Walking a nanobody across the surface of ribosomal protein bS20

The binder in this walk-through covers a helical face of the target where a greasy strip of leucine, isoleucine, valine and alanine runs between many positively charged arginines and lysines. One acidic residue, an aspartate, stands out among them. The target is the small ribosomal subunit protein bS20 from an Acidobacteriota bacterium, a protein that binds ribosomal RNA, which fits its wealth of positive charge. The binder is a nanobody, a single antibody domain that makes contact mainly through three loops, CDR1, CDR2 and CDR3. Every structure and every binding effect described here was computed; none was measured.

Target sequence: MANIKSAAKKARRDVKARLRNRGSRSSLKTQLKSFDALILSGNRAEALKLLPAIFGLVDRAQKTGLIHKNAANRKKSRLSIKVKKLK
Starting binder sequence: DVQLVESGGGLVQAGGSLRVSCAASGRSIDSLTMGWFRQAPGKEREFVAAISSSGGSTYYADSVKGRFTISRDSAKNTVYLQMNSLKPEDTAVYYCAAYLSFDLFSDDEDEFKQYWGQGTQVTVSS

Here is the predicted structure of the unmutated complex.
């Protein structure tokens, strides 16, 4: 017995899984790991280089309904603040 | 929320080895990007090494590459720094650091908050 809510939930879960798998199996996965390390080490210049790609991921997740606009805006704000505080 | 406790510091002769440990509590290290910094007297704190939350990627400052190895043990919720071929210039207080790793789907207010331990003294005598 399939209904619209059940099918929609599965579709959202599948998109989420594909986004995670793409990140874990592509150069973007490498960039995300590098971003975390650059943040920890304080390398502002290199972190700034990766920031647009990371914003793209957040925007894509918002566009596909995986996170709400307000959550996406908060995440981008936290990312920007963290990179701005690097020395 | 996250507490970090370093241990294993001490006095060691140049050329010797020492392992320092950082036990984390409050969160699993599987969700944390962790690393080591050090601060010698009169100098700014400097990056030493980092390890990803998955443990698959490690990063080192040029000054320690080939001599230091960062590792972790998820069962003990602990990160280690193995320091070999120690030099007097490695003398410093070694600090453990952590922050919540980037998660595209998380809306955790503590994301990117950075946590520090109290430090452990490593002294390398000539």
């Amino acid at each position: 017995m399939a209904n619209i809510k059940s099918a929609a939930k599965k579709a959202r879960r599948d998109v989420k899984a594909r986004l995670r798998n793409r990140g874990s199996r592509s150069s973007l996965k490498t960039q995300l790991k590098s971003f975390d390390a650059l943040i920890l080490s304080g390398n502002r210049a290199e972190a700034l280089k990766l920031l647009p790609a990371i914003f793209g991921l957040v925007d894509r997740a918002q566009k596909t309904g995986l996170i709400h606009k307000n959550a996406a805006n908060r995440k981008k704000s936290r990312l920007s603040i963290k990179v701005k505080k690097l020395k | 929320d996250v507490q970090l406790v370093e241990s294993g510091g001490g006095l060691v002769q140049a050329g010797g080895s020492l392992r320092v440990s950082c036990a984390a509590s409050g969160r699993s290290i599987d969700s944390l990007t962790m690393g080591w910094f050090r601060q010698a007297p009169g100098k700014e704190r400097e990056f030493v090494a980092a390890i990803s939350s998955s443990g698959g990627s490690t990063y080192y400052a040029d000054s320690v590459k080939g001599r230091f190895t960062i590792s972790r043990d998820s069962a003990k919720n602990t990160v280690y720094l193995q320091m070999n071929s120690l030099k007097p210039e490695d003398t410093a207080v070694y600090y453990c650091a952590a922050y919540l790793s980037f998660d595209l789907f998380s809306d955790d207010e503590d994301e990117f908050k950075q946590y520090w331990g109290q430090g452990t003294q490593v002294t390398v005598s000539s």

Residues are numbered sequentially along each chain, not by an antibody scheme. In the starting model, the binder's Phe102 and Leu104, both in CDR3, lay against the target's greasy strip, including Leu32, Ile54, Leu57 and Val58. The binder's Asp107 and Glu111 formed salt bridges with the target's basic residues Arg74, Lys75 and Arg78. CDR1, CDR2 and two framework phenylalanines, Phe37 and Phe47, sat around target residues Ser34 to Ser41. Each mutant below was compared with the running best, which at first was this starting design.

1. Carrying T33A, the binder was predicted to attach to the target more firmly, and this mutant became the running best. Thr33 in CDR1 had rested against the target's Asp36 and Leu40, and Ala33 kept both contacts. The threonine hydroxyl had no modelled hydrogen bond to the target, so losing it probably cost little. Nearby, the binder's Ser53 gained hydrogen bonds to Asp36, and the backbone of Asp30 gained one to Lys33.

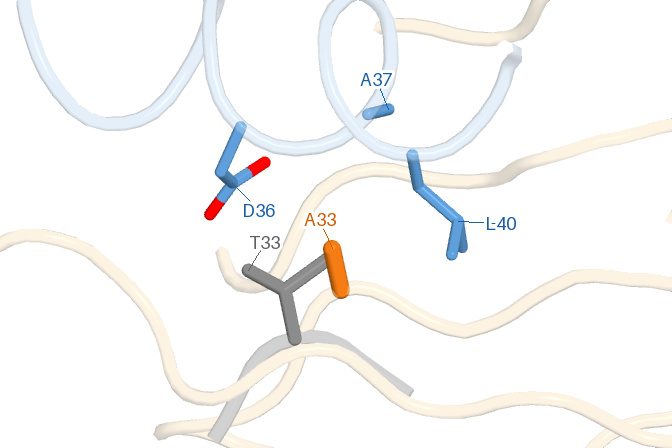
T33A beside the target's Asp36, Ala37 and Leu40, with the old side chain in gray, the new one in orange and the target's residues in blue. Only one of the repeated predictions is pictured each time, with dashes for its possible hydrogen bonds; only those that persist from model to model count as bonds in the text.

2. What happened to predicted binding with G35S was that it went down, and by a large margin; the running best kept Gly35. This CDR1 glycine only grazed the target's Leu40, and the serine could not be placed with confidence. Glycine has no side chain, so even a small added one may have been too much in this spot.

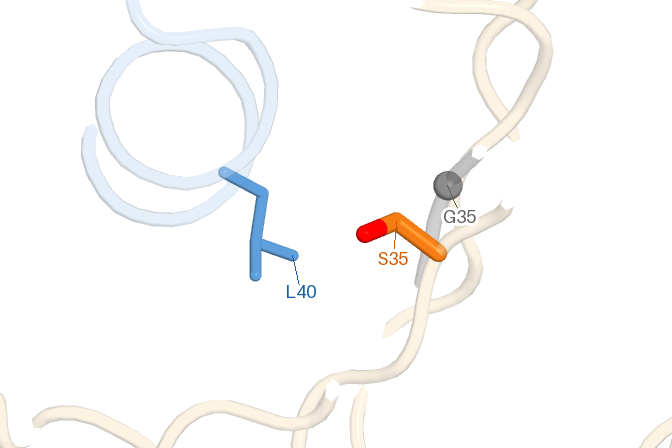
G35S beside the target's Leu40.

3. Scored: A97Y. Verdict: a large predicted loss, so Ala97 stayed. This CDR3 alanine made only slight contact with the target's Leu40, and the model gave no trustworthy position for the tyrosine that replaced it. The likeliest reason is size, since tyrosine is far bulkier than alanine.

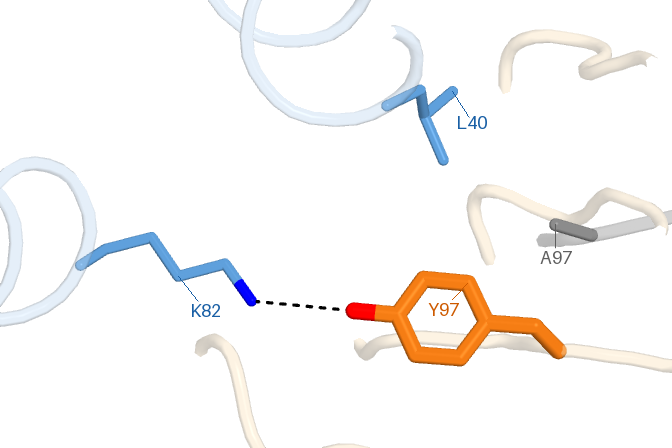
A97Y near the target's Leu40 and Lys82.

4. A50Q in the binder: likely a much poorer binder than the running best, which therefore kept Ala50. In CDR2, Ala50 lay against the target's Ala37, one small nonpolar side chain against another. Glutamine is longer and polar, which may suit that neighbor badly, and its placement was too uncertain to read any contacts from it.

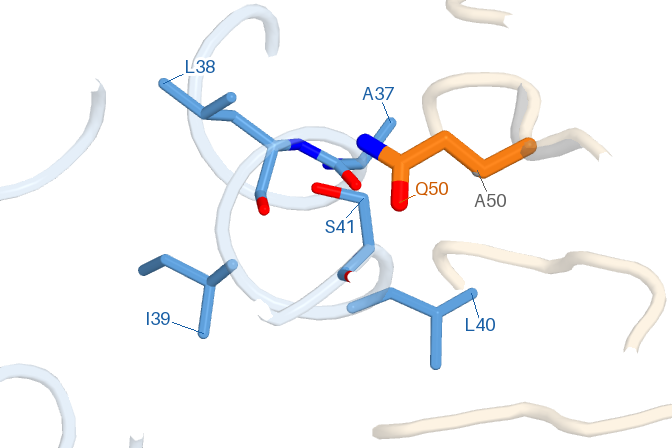
A50Q, laid onto the earlier design's pose, near the target's Ala37, Leu38, Ile39, Leu40 and Ser41.

5. Mutant G35L/Y59N; the predicted target binding diminished, and neither replacement was carried forward. Leu35 reached the target's Ser41. In CDR2, Tyr59 had bonded to the backbone of Ser34 and covered Ala37 and Leu38; Asn59 kept only Leu38 and gained a hydrogen bond to Ser41. The smaller asparagine may have covered too little nonpolar surface, but the pair cannot show which replacement did the harm.

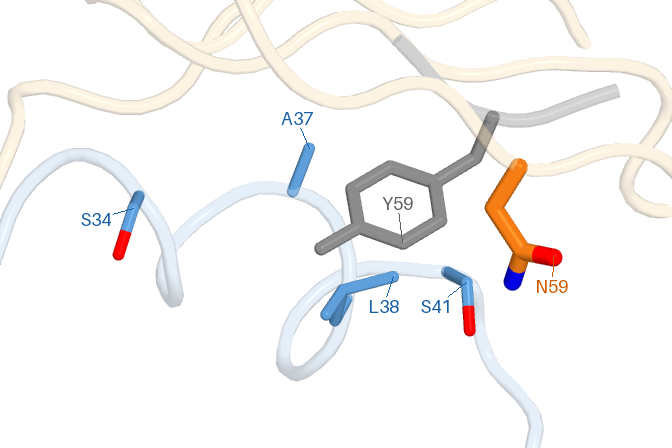
Y59N, one of the two replacements, beside the target's Ser34, Ala37, Leu38 and Ser41.

6. With D30N/F102K in place, predicted binding fell, and the running best did not change. The backbone of Asp30 in CDR1 had bonded to the target's Lys33, while Phe102 in CDR3 had covered Leu32 and Lys75. Neither new side chain was placed reliably. Losing the aromatic ring against Leu32 is a plausible cause, though the two replacements were not tested apart.

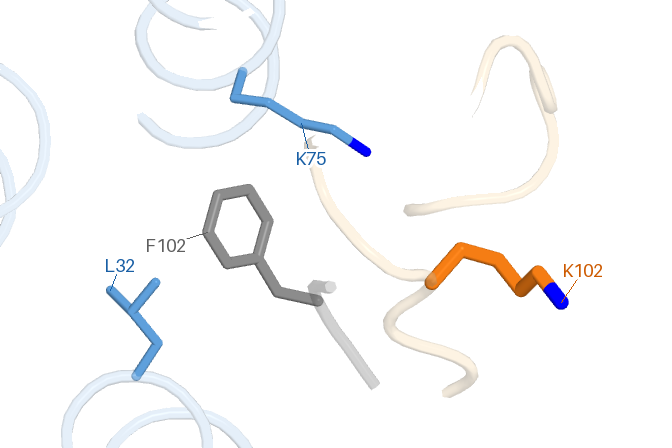
F102K, laid onto the earlier design's pose, near the target's Leu32 and Lys75.

7. Carrying F102D/F112I, the binder was predicted to attach less firmly, so both phenylalanines stayed. Asp102 formed salt bridges with the target's Lys75 and Lys82, but its contact with Leu32 was gone. Ile112, also in CDR3, touched only Lys82, where Phe112 had also covered Arg78 and Leu79. The new salt bridges evidently did not make up for the losses, perhaps because so much aromatic surface went at once.

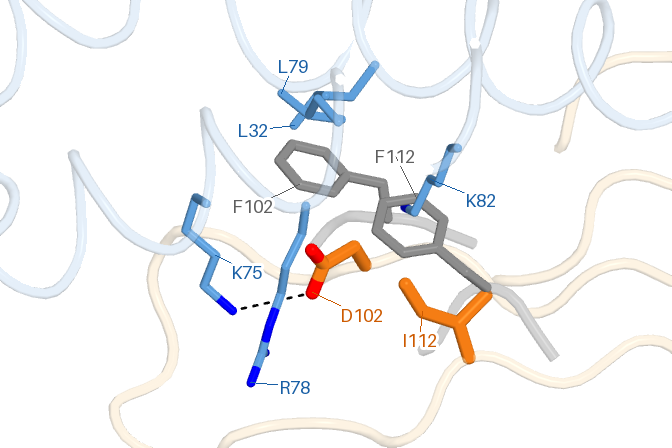
F102D/F112I among the target's Leu32, Lys75, Arg78, Leu79 and Lys82.

8. What happened to predicted binding with A33F was that it dropped sharply, and the running best kept Ala33. That alanine sat snugly against the target's Asp36 and Leu40. Phenylalanine is much larger, and the model could not settle it there with any certainty, which suggests a shortage of room.

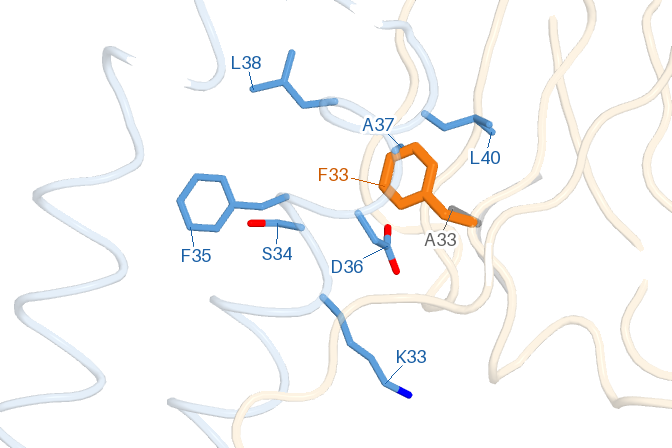
A33F, laid onto the earlier design's pose, near the target's Asp36, Ala37 and Leu40.

9. Scored: Y59W/L104I. Verdict: a predicted loss, with neither replacement kept. Tyr59 had bonded to the backbone of the target's Ser34, and Leu104 in CDR3 had nestled among Leu28, Leu32, Val58 and Lys75. Both newcomers are largely nonpolar too, and neither was placed dependably, so the contacts do not explain the result or divide the blame.

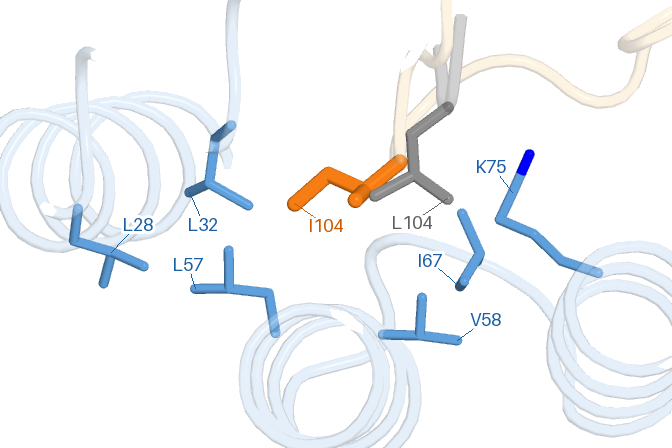
L104I among the target's Leu28, Leu32, Leu57, Val58, Ile67 and Lys75.

10. F112D in the binder: likely a better binder than the running best, whose place it took. Phe112 had covered the target's Arg78, Leu79 and Lys82. Asp112 gave up the last two but formed a salt bridge with Arg78, and a negative charge plausibly suits this basic edge. Hydrogen bonds from the binder's Asp30 and Ser53 disappeared, so a gain in predicted binding did not require keeping every contact.

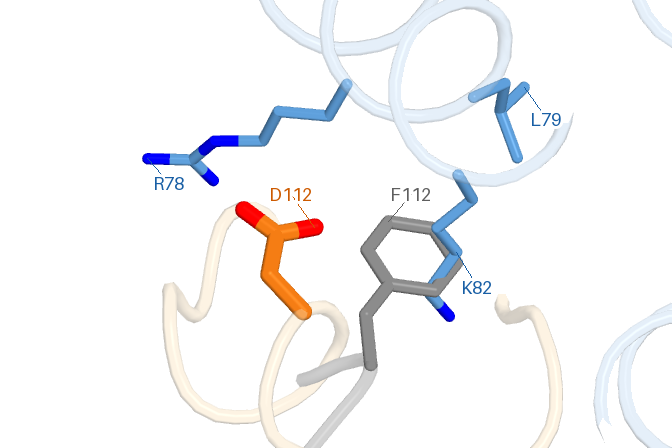
F112D beside the target's Arg78, Leu79 and Lys82.

11. Mutant S106Y; the predicted target binding diminished, and Ser106 stayed. The backbone of this CDR3 residue bonded to the target's Lys75 both before and after the replacement. The one contact seen here was therefore intact, and the contacts do not explain the loss.

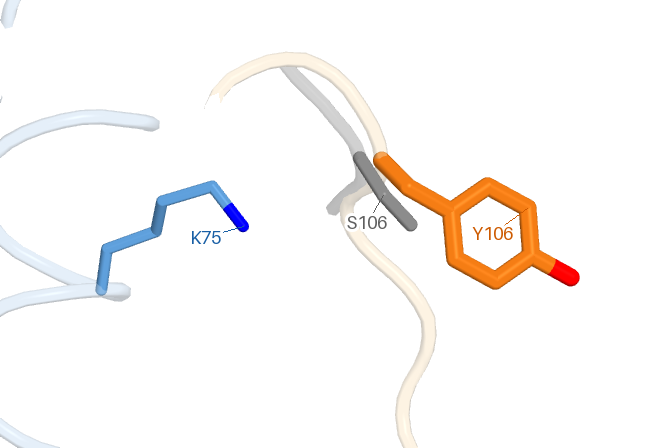
S106Y beside the target's Lys75.

12. With Y59F/A97E in place, predicted binding fell steeply, and the running best was unchanged. Phe59 kept all of Tyr59's contacts, with the target's Ala37, Leu38 and Ser41. Glu97 pressed against Leu40, a poor partner for a charged group, which may have contributed. The binder's Asp107 also lost its salt bridge with Arg78. The two replacements were not separated.

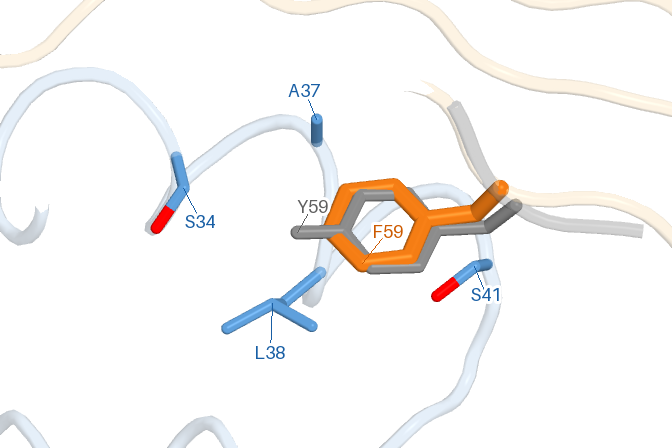
Y59F beside the target's Ser34, Ala37, Leu38 and Ser41.

13. Carrying F105Y/D112F, the binder was predicted to attach less firmly, so Phe105 and Asp112 remained. Phe105 in CDR3 had touched the target's Lys16, Arg20 and Leu66; Tyr105 kept Leu66 and met Arg25 instead. Phe112 regained Leu79 and Lys82 but lost the salt bridge with Arg78. That lost charge pairing is one likely cause, though F105Y may have contributed.

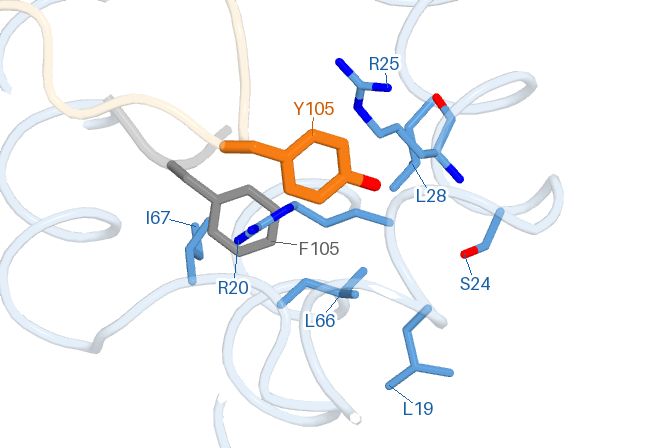
F105Y near the target's Leu19, Arg20, Arg25 and Leu66.

14. What happened to predicted binding with S101A was that it went down, and Ser101 was retained. This CDR3 serine merely skimmed the target's Lys33 and Asp36, and Ala101 skimmed only Asp36. So small a change in contact hardly accounts for the result.

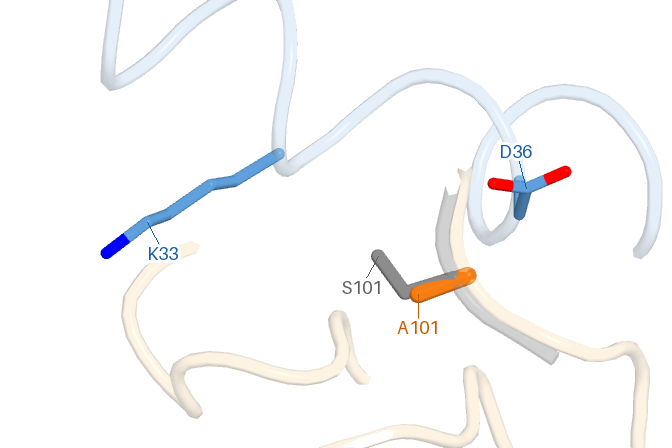
S101A beside the target's Lys33 and Asp36.

15. Scored: Y99R/D110N. Verdict: a predicted gain, and this double mutant became the running best. Tyr99 in CDR3 had leaned on the target's Asp36, Ile39, Leu40 and Lys82. Arg99 kept Ile39 and Leu40 and formed a salt bridge with Asp36, a natural match of opposite charges, although it also sat near the like-charged Lys82. Residue 110 had no steady contact with the target before or after, but its share in the gain was not tested.

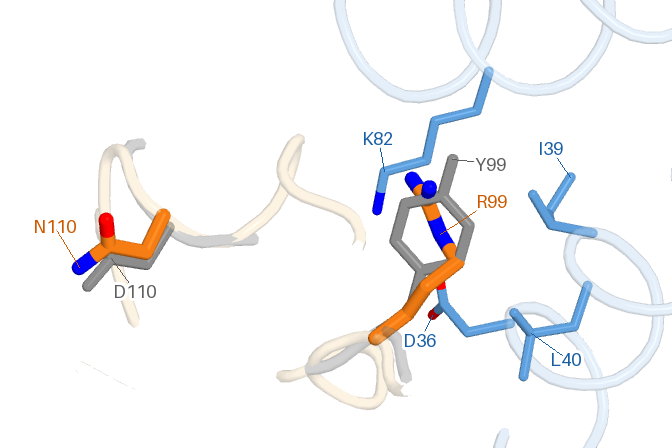
Y99R/D110N near the target's Asp36, Ile39, Leu40 and Lys82.

16. E109R in the binder: likely on par with the running best, which was left as it was. Both Glu109 and Arg109, in CDR3, only brushed the target's Arg78, so the swap of charge may have had little to act on. The model also lost Asp112's salt bridge with Arg78, yet predicted binding hardly moved.

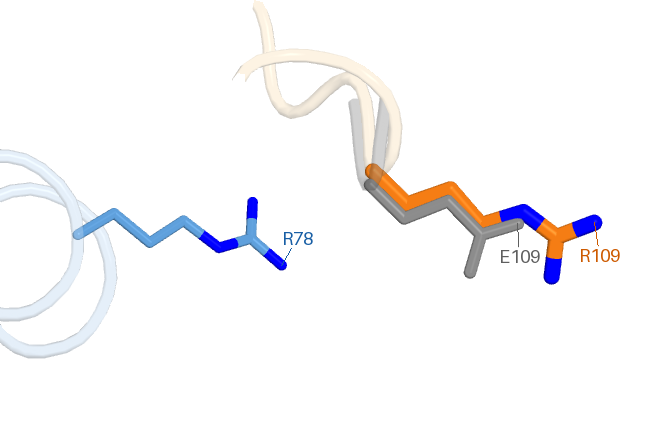
E109R beside the target's Arg78.

The overall best was therefore the Y99R/D110N mutant, which also carried T33A and F112D. It was predicted to bind far better than the starting design, and its modelled interface carried moderate confidence.

Final binder sequence: DVQLVESGGGLVQAGGSLRVSCAASGRSIDSLAMGWFRQAPGKEREFVAAISSSGGSTYYADSVKGRFTISRDSAKNTVYLQMNSLKPEDTAVYYCAARLSFDLFSDDENEDKQYWGQGTQVTVSS

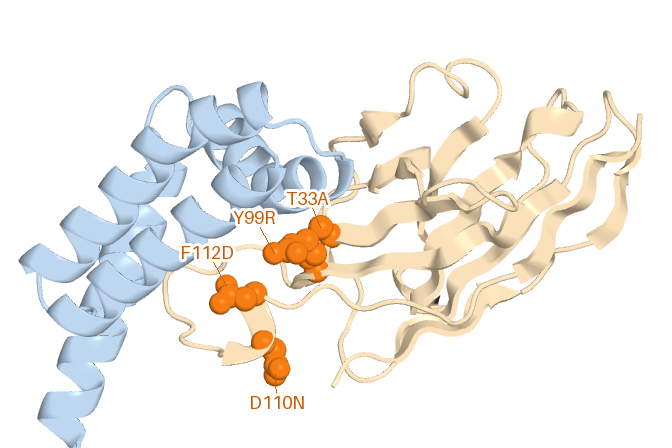
The whole final complex, with the target in pale blue, the binder in pale orange and the side chains that differ from the start as orange spheres.

What this target wanted, according to the predictions, was a compact greasy core ringed by well-placed charge. Near the target's Ala37 and Leu40, they favored very small binder residues: alanine at 33, 50 and 97, and glycine at 35. Larger side chains lost at all four positions, though G35L and A97E were tested only in pairs.

Against the greasy strip, the designs that led kept Phe102, Leu104 and Phe105, and Tyr59 stayed over Ala37 and Leu38. Every replacement at these positions belonged to a losing pair, so the case for each is suggestive, not proven. Ser101 and Ser106 were also best left alone, for reasons the contacts do not show.

Charge paid off where it met its opposite. Asp112, facing Arg78, was favored over phenylalanine when tested alone. Arg99, facing the target's lone aspartate, Asp36, came with a gain shared with D110N. Asp107 and Glu111 also paired with the basic residues in the final model, but neither was varied. The predictions advised against bulk in the tight spots near Leu40, and against trading the aromatic ring at 102 for a charge, even one that could form salt bridges.